The surface we are covering belongs to a DNA-binding transcriptional regulator of the MarR family. It is a patch of helices and connecting loops, where leucines lie alongside acidic and polar residues.

Here is the target: MPTDADYARLLDFRVQLRRFDQWSRSAAAEHGLTHAQHQLLLAIRGHRGEDSPTIGQVADHLLVKHHTASELADRTSELGLVERVRDADDHRVVRLRLTEAGQQVITDLTAVHLDELRGLAPYLDRL

And here is our starting minibinder, 94 residues long: SRRRRRAERHARRLVRQAERILAQVDGPIVRQFLRLVIFMLRRAEAGQAQAAKRTLREYVRQARRLARKSEDPDERRALRRLARDMEEFLRSLD

The predicted pose of the binder on its target:
């Protein structure tokens, strides 16, 4: 049975998540990106595997439909941050790779996000 | 250093140029690209020109690609001029 303190701790955690999300969206905007474009770059860079992710794998990371990820990739590619590459083994499969500029943008954004996350550590420890 | 201060002043002029273009263009992709450029030029203005150098080179190439695609002659000229001026800035960092 949850206590009153349990409700307060869960609320505090949820509030801090919302504050972090709002800050993160502002940080992306300062770097010239929409939130979705930032999340796309992170999904590509953070993908684990031997190959860069397919569009389908990116859609799974972002919890969106395949066509949504494809349209987002197209718009971000037009900025010169992402490129589409045909899979070496199956030319019908399209993979996404960061350009040098895309890599620099996500490196910068990730660095400031890790700095901000350090400020959240005390709130996480209270859970 | 005086060399770093000169680079910062040069970057500031490019920021103003990119901002003027941003105020005059309507296409959402070019507008968003200019915001990317402005952010990186402001990093150069703040004394981080060497760290920004590789990304700005990519943006020179991208500005030229966007100019080739543009149907607006004024936008094409502005993007090509910005690319040329950024390239000159990058050469001055050597």
């Amino acid at each position: 049975m949850p206590t009153d303190a349990d409700y307060a701790r869960l609320l505090d955690f949820r509030v801090q998540l919302r504050r972090f999300d709002q800050w993160s969206r502002s940080a992306a905007a300062e770097h010239g990106l929409t939130h979705a474009q930032h999340q796309l770059l992170l999904a590509i860079r953070g993908h684990r595997g031997e190959d860069s992710p397919t569009i389908g794998q990116v859609a799974d990371h972002l919890l969106v439909k395949h066509h949504t990820a494809s349209e987002l990739a197209d718009r971000t590619s037009e900025l010169g941050l992402v490129e589409r590459v045909r899979d070496a083994d199956d030319h019908r499969v399209v993979r996404l790779r960061l350009t040098e500029a895309g890599q620099q943008v996500i490196t910068d954004l990730t660095a400031v996000h890790l700095d901000e996350l350090r400020g959240l550590a005390p709130y996480l420890d209270r859970l | 250093s005086r060399r770093r201060r000169r680079a910062e002043r040069h970057a500031r002029r490019l920021v103003r140029q990119a901002e003027r273009i941003l105020a005059q263009v309507d296409g959402p992709i070019v507008r968003q690209f200019l915001r990317l450029v402005i952010f990186m030029l402001r990093r150069a203005e703040a004394g981080q020109a060497q760290a920004a150098k590789r990304t700005l080179r990519e943006y020179v190439r991208q500005a030229r690609r966007l100019a080739r695609k543009s149907e607006d002659p004024d936008e094409r000229r502005a993007l090509r001029r910005l690319a040329r001026d950024m390239e000159e800035f990058l050469r001055s960092l050597d």

Every structure and binding effect I describe is computed, and none has been measured.

On the binder's second helix, L36 lies against the target's L33, L79 and L81, Q32 makes hydrogen bonds, and R43 forms a salt bridge with the target's D108. The third helix covers the target's L79, G80, E100 and A101. We compare each design with the best so far, which I call the reference.

We begin with I29R and F39H, which sharply weaken predicted affinity. In the reference, these second-helix residues rest on the target's E78 and H31, respectively. Losing hydrophobic packing may be the cause, but the variant cannot be placed reliably, and we cannot separate the changes.

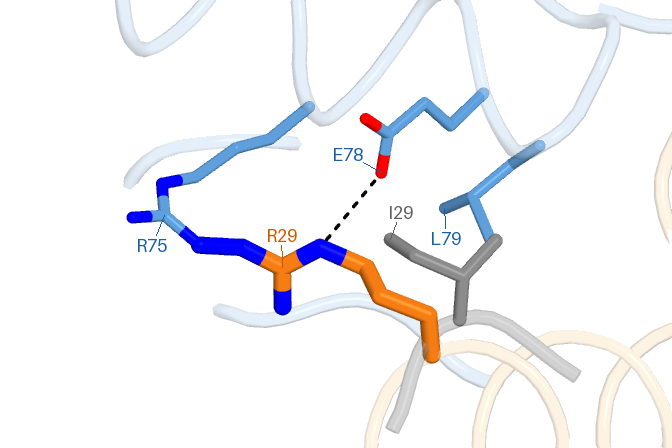
I29R near the target's R75, E78 and L79, with the old side chain gray, the new one orange and target residues blue. Only one of the repeated predictions is pictured each time, with dashes for its possible hydrogen bonds; the text follows the consensus of the predictions, so the two can differ.

For T55P with Q62V, on the third helix, the computed call is better. Proline keeps threonine's contact with the target's A101 and adds Q104. Valine stays on the target's L79 but gives up a hydrogen bond to the E78 backbone, which the binder's R65 now supplies. Compact, nonpolar side chains may suit these spots, though either change could be responsible. This becomes our reference.

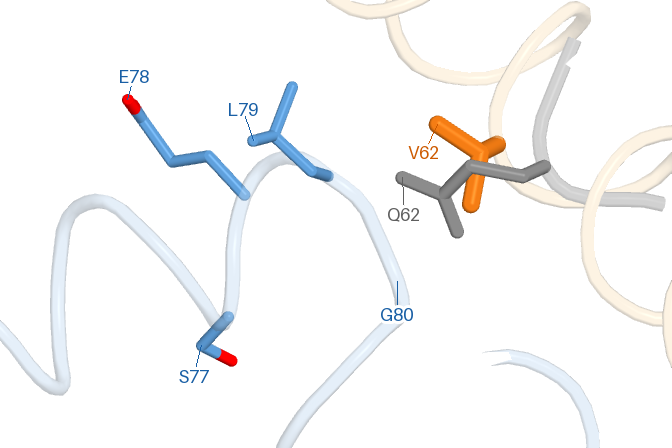
Q62V beside the target's E78, L79 and G80.

Against that reference, P55L with V62W is predicted to be far worse. Both enlarge side chains that already touch the target, at A101 and Q104 for proline and L79 for valine. Crowding is plausible, although no dependable complex emerges to show it.

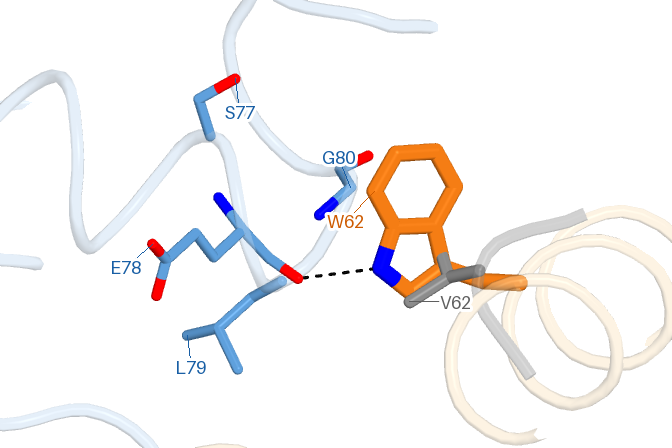
V62W with the target's S77 through G80.

The E58K variant is expected to bind much worse. Glutamate lies against the target's G80, T99 and A101, while lysine leaves the binding arrangement uncertain. Its length or reversed charge may be unwelcome, but there was no salt bridge here to lose.

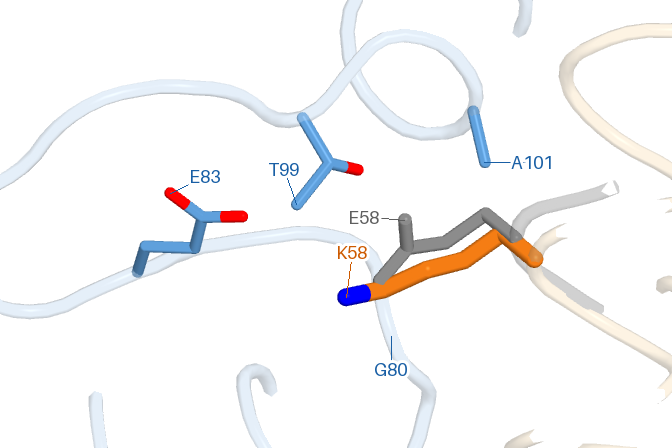
E58K among the target's G80, E83, T99 and A101.

Next come Q50E and P55V, and the modelled verdict is neutral. Position 50 makes no lasting contact either way, and valine meets the target's A101 and Q104 as proline does. The proline ring therefore seems dispensable, but we keep the reference.

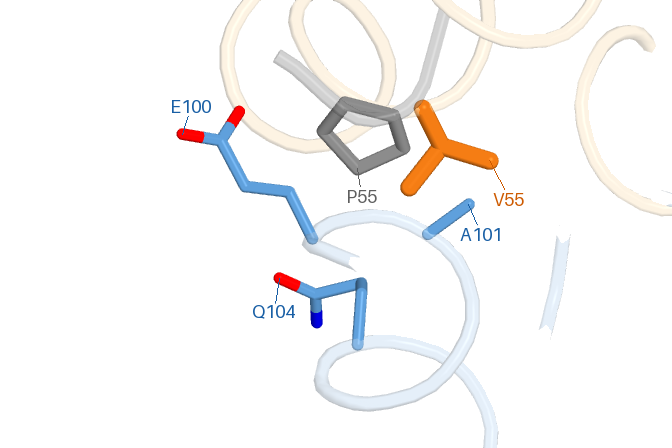
P55V beside the target's E100, A101 and Q104.

Now take V62W alone, which greatly lowers predicted affinity. Valine sat against the target's L79, and with tryptophan the binder finds no convincing placement. So this change is harmful even without P55L, perhaps because the indole ring needs too much room.

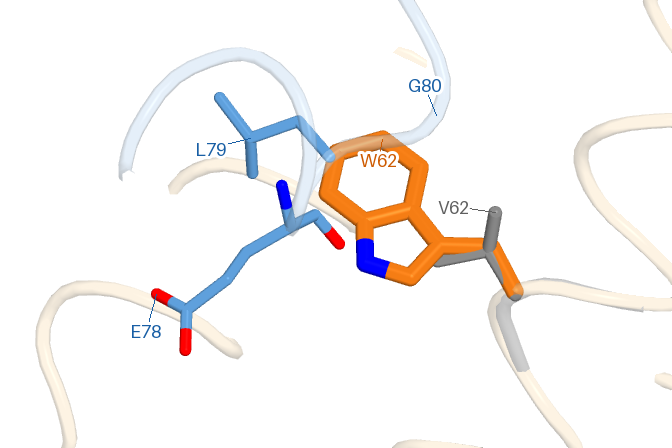
V62W laid onto the earlier design's pose, near the target's E78, L79 and G80.

For A51K, the prediction is essentially no difference. Alanine and lysine both merely graze the target's Q104, so the added charge appears to find no partner. We keep alanine.

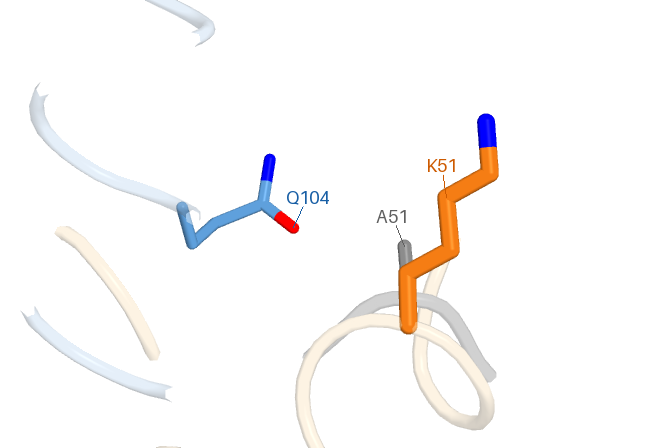
A51K near the target's Q104.

R43K with Y59H is computed to be worse than the reference. Lysine preserves the salt bridge to the target's D108 and also touches Q104. Histidine loses tyrosine's packing on the target's L81 and only brushes A101. That points toward the smaller, more polar ring, though the pair cannot prove it.

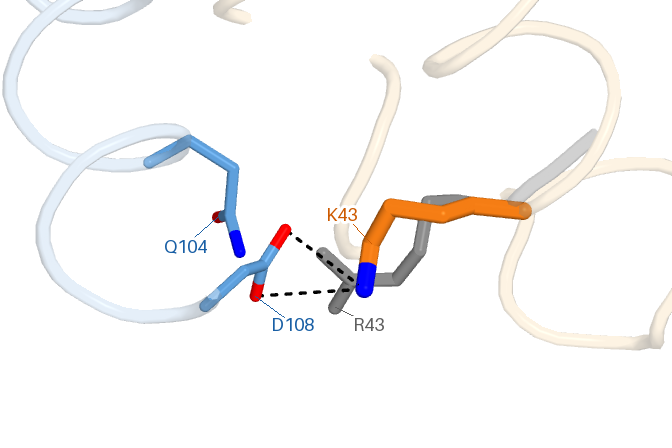
R43K with the target's Q104 and D108.

The variant carrying R43Q and E58Q is expected to bind about as well, and the reference stands. The salt bridge to the target's D108 disappears, while Q58 still lies on the target's T99 and A101. Unless the effects cancel, neither charge is essential, and shape may matter more at 58.

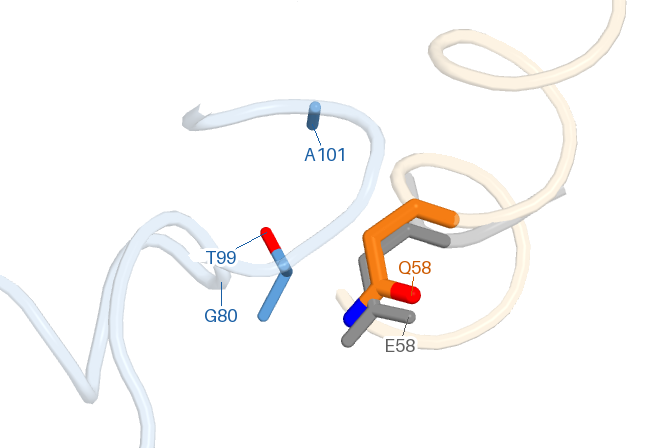
E58Q beside the target's G80, T99 and A101.

With E58W, the modelled verdict is strongly destabilizing for binding. Glutamate fitted against the target's G80, T99 and A101, whereas tryptophan gives no trustworthy complex. A broad, rigid ring may not fit where a slender polar chain did.

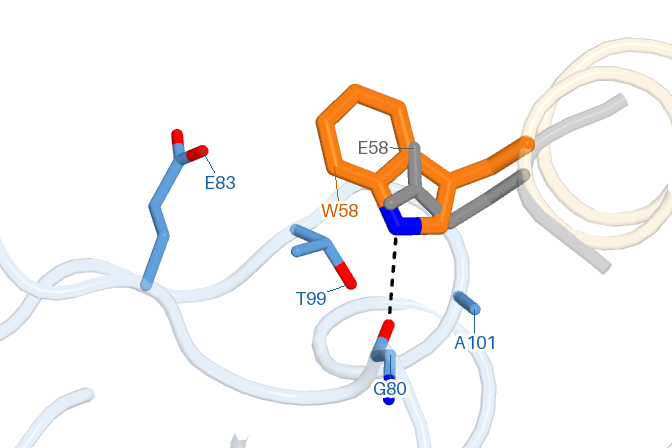
E58W among the target's G80, E83, T99 and A101.

A52Y, also on the third helix, improves predicted affinity. Alanine had no consistent contact, but tyrosine reaches the target's Q104 and D108 and hydrogen bonds to the latter. Its ring offers packing surface, and its hydroxyl suits a carboxylate, which probably explains the gain. Elsewhere, the binder's Y59 trades packing on the target's L81 for a hydrogen bond to the L79 backbone, and the binder's V62 leaves L79. We carry Y52 forward.

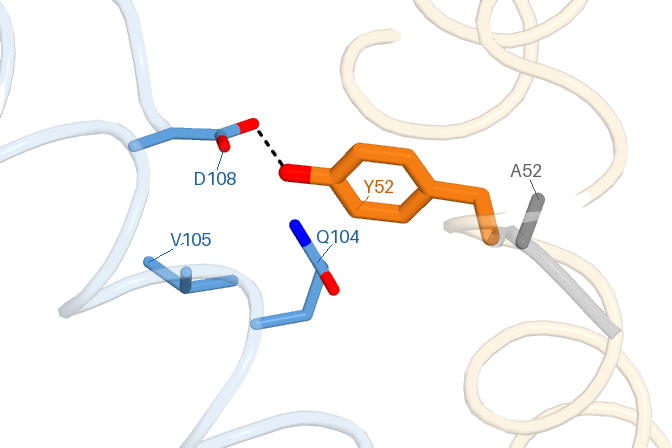
A52Y with the target's Q104, V105 and D108.

For R43P with Q48H, the computed call is far worse. Position 48 has no steady partner before or after. Proline removes the salt bridge to the target's D108, and the binder's Y52 loses its hydrogen bond there too. Since glutamine seemed tolerable at 43, I suspect proline distorts the second helix.

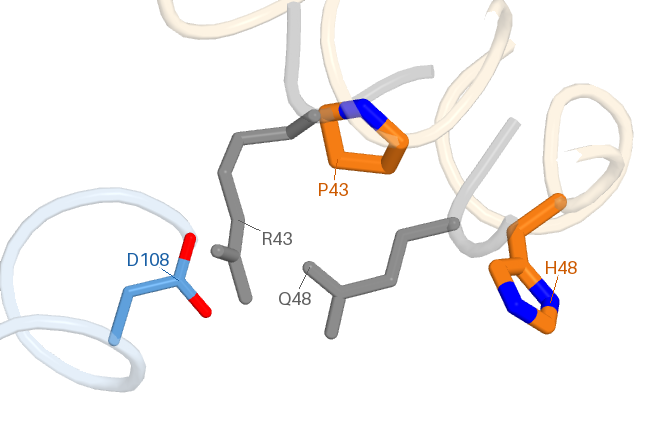
R43P and Q48H, shown with the target's D108.

Set against the reference, E58D with Y59G is predicted to fare far worse. In this reference, E58 hydrogen bonds to the target's backbone at E100 and A101, and aspartate does likewise. Glycine, however, abandons tyrosine's contacts with the target's L79, G80 and A101, and the binder's L36 loses some packing. The missing ring is the likelier cause, and glycine may also loosen the helix.

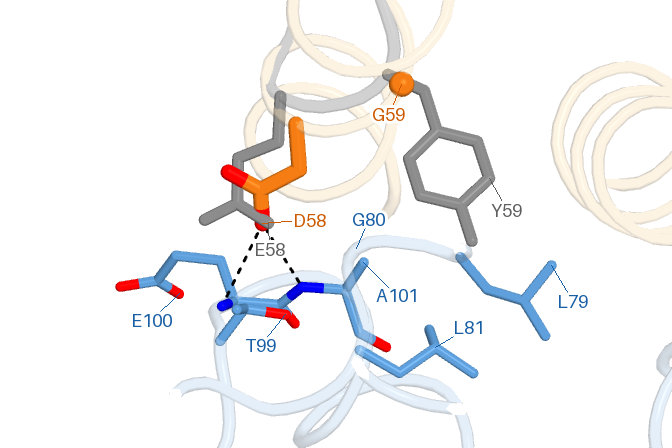
E58D and Y59G near the target's L79 through L81 and T99 through A101.

The E58S variant is expected to bind much less well. Serine loses those backbone hydrogen bonds and scarcely reaches the target's A101, while the binder's R43 loses its salt bridge. Serine is probably too short for this spot.

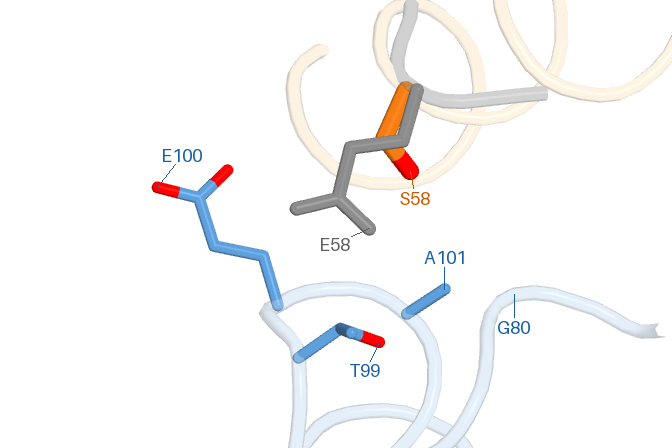
E58S beside the target's G80, T99, E100 and A101.

For Q32T with F39Q, the modelled verdict is heavily destabilizing for binding. In the reference, Q32 hydrogen bonds to the target's Q37 and G32 backbone, and F39 rests on the target's H31. Threonine may lack glutamine's reach, but without a reliable structure, or either change alone, that remains a guess.

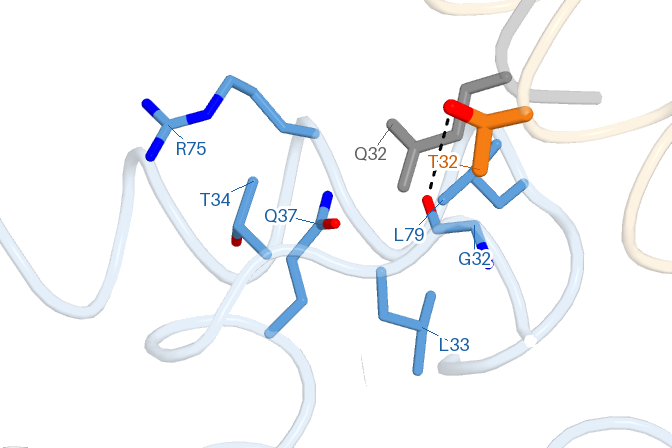
Q32T among the target's G32, L33, T34, Q37 and L79.

E19R with F39S raises predicted affinity. Position 19, on the first helix, has no stable target contact in either form. Serine keeps phenylalanine's contact with the target's H31 and adds a hydrogen bond to the E30 backbone. The binder's M40 now packs against the target's Q104, and its R43 against H31 and D108, although its E58 and Y59 lose their bonds to the target's backbone. A small hydroxyl side chain may let the second helix settle better, but arginine could also help through overall charge. We keep both.

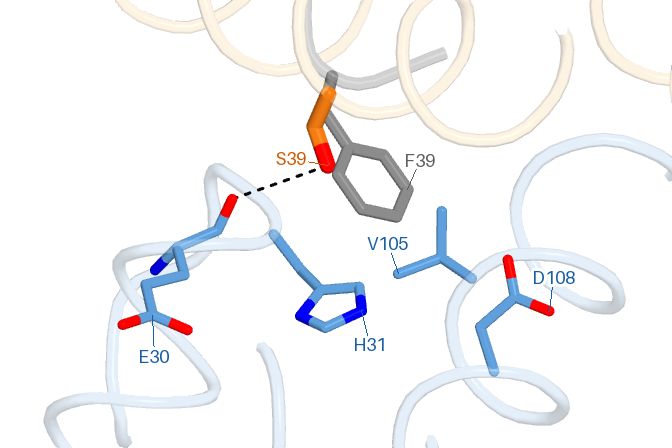
F39S with the target's E30, H31, V105 and D108.

That gives us the best design overall, carrying E19R, F39S, A52Y, T55P and Q62V. Its interface is modelled with confidence, and it is predicted to bind far better than the start.

Here is its sequence: SRRRRRAERHARRLVRQARRILAQVDGPIVRQFLRLVISMLRRAEAGQAQAYKRPLREYVRVARRLARKSEDPDERRALRRLARDMEEFLRSLD

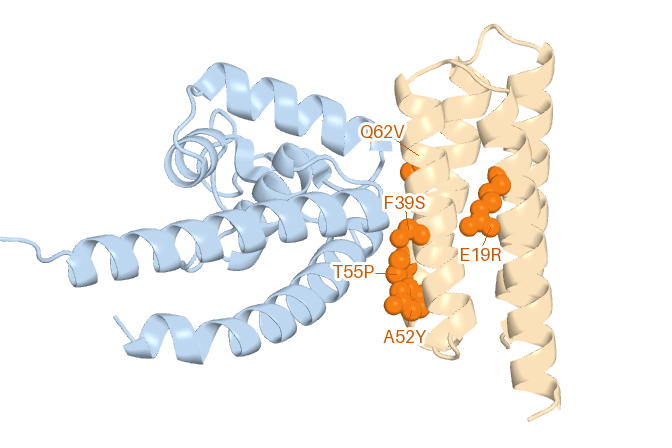
The whole final complex, with the target pale blue, the binder pale orange and side chains that differ from the start as orange spheres.

So what does this target want? On the binder's second helix, the predictions favor a leucine at 36 against the target's leucines, a glutamine at 32 bonding to its G32 and Q37, and, at least alongside R19, a serine at 39 bonding to its E30 backbone. Arginine at 43 pairs with the target's D108, though that charge looks negotiable.

On the third helix, they favor tyrosine at 52 for the target's Q104 and D108, and tyrosine at 59 for its L81 and A101. Compact nonpolar residues suit 55 and 62, and a medium-length polar one, glutamate or probably glutamine, suits 58.

They argue against tryptophan at 58 or 62, and against lysine or serine at 58. More tentatively, because those changes came in pairs, they warn against arginine at 29, proline at 43, and shortening the side chains at 32 or 59.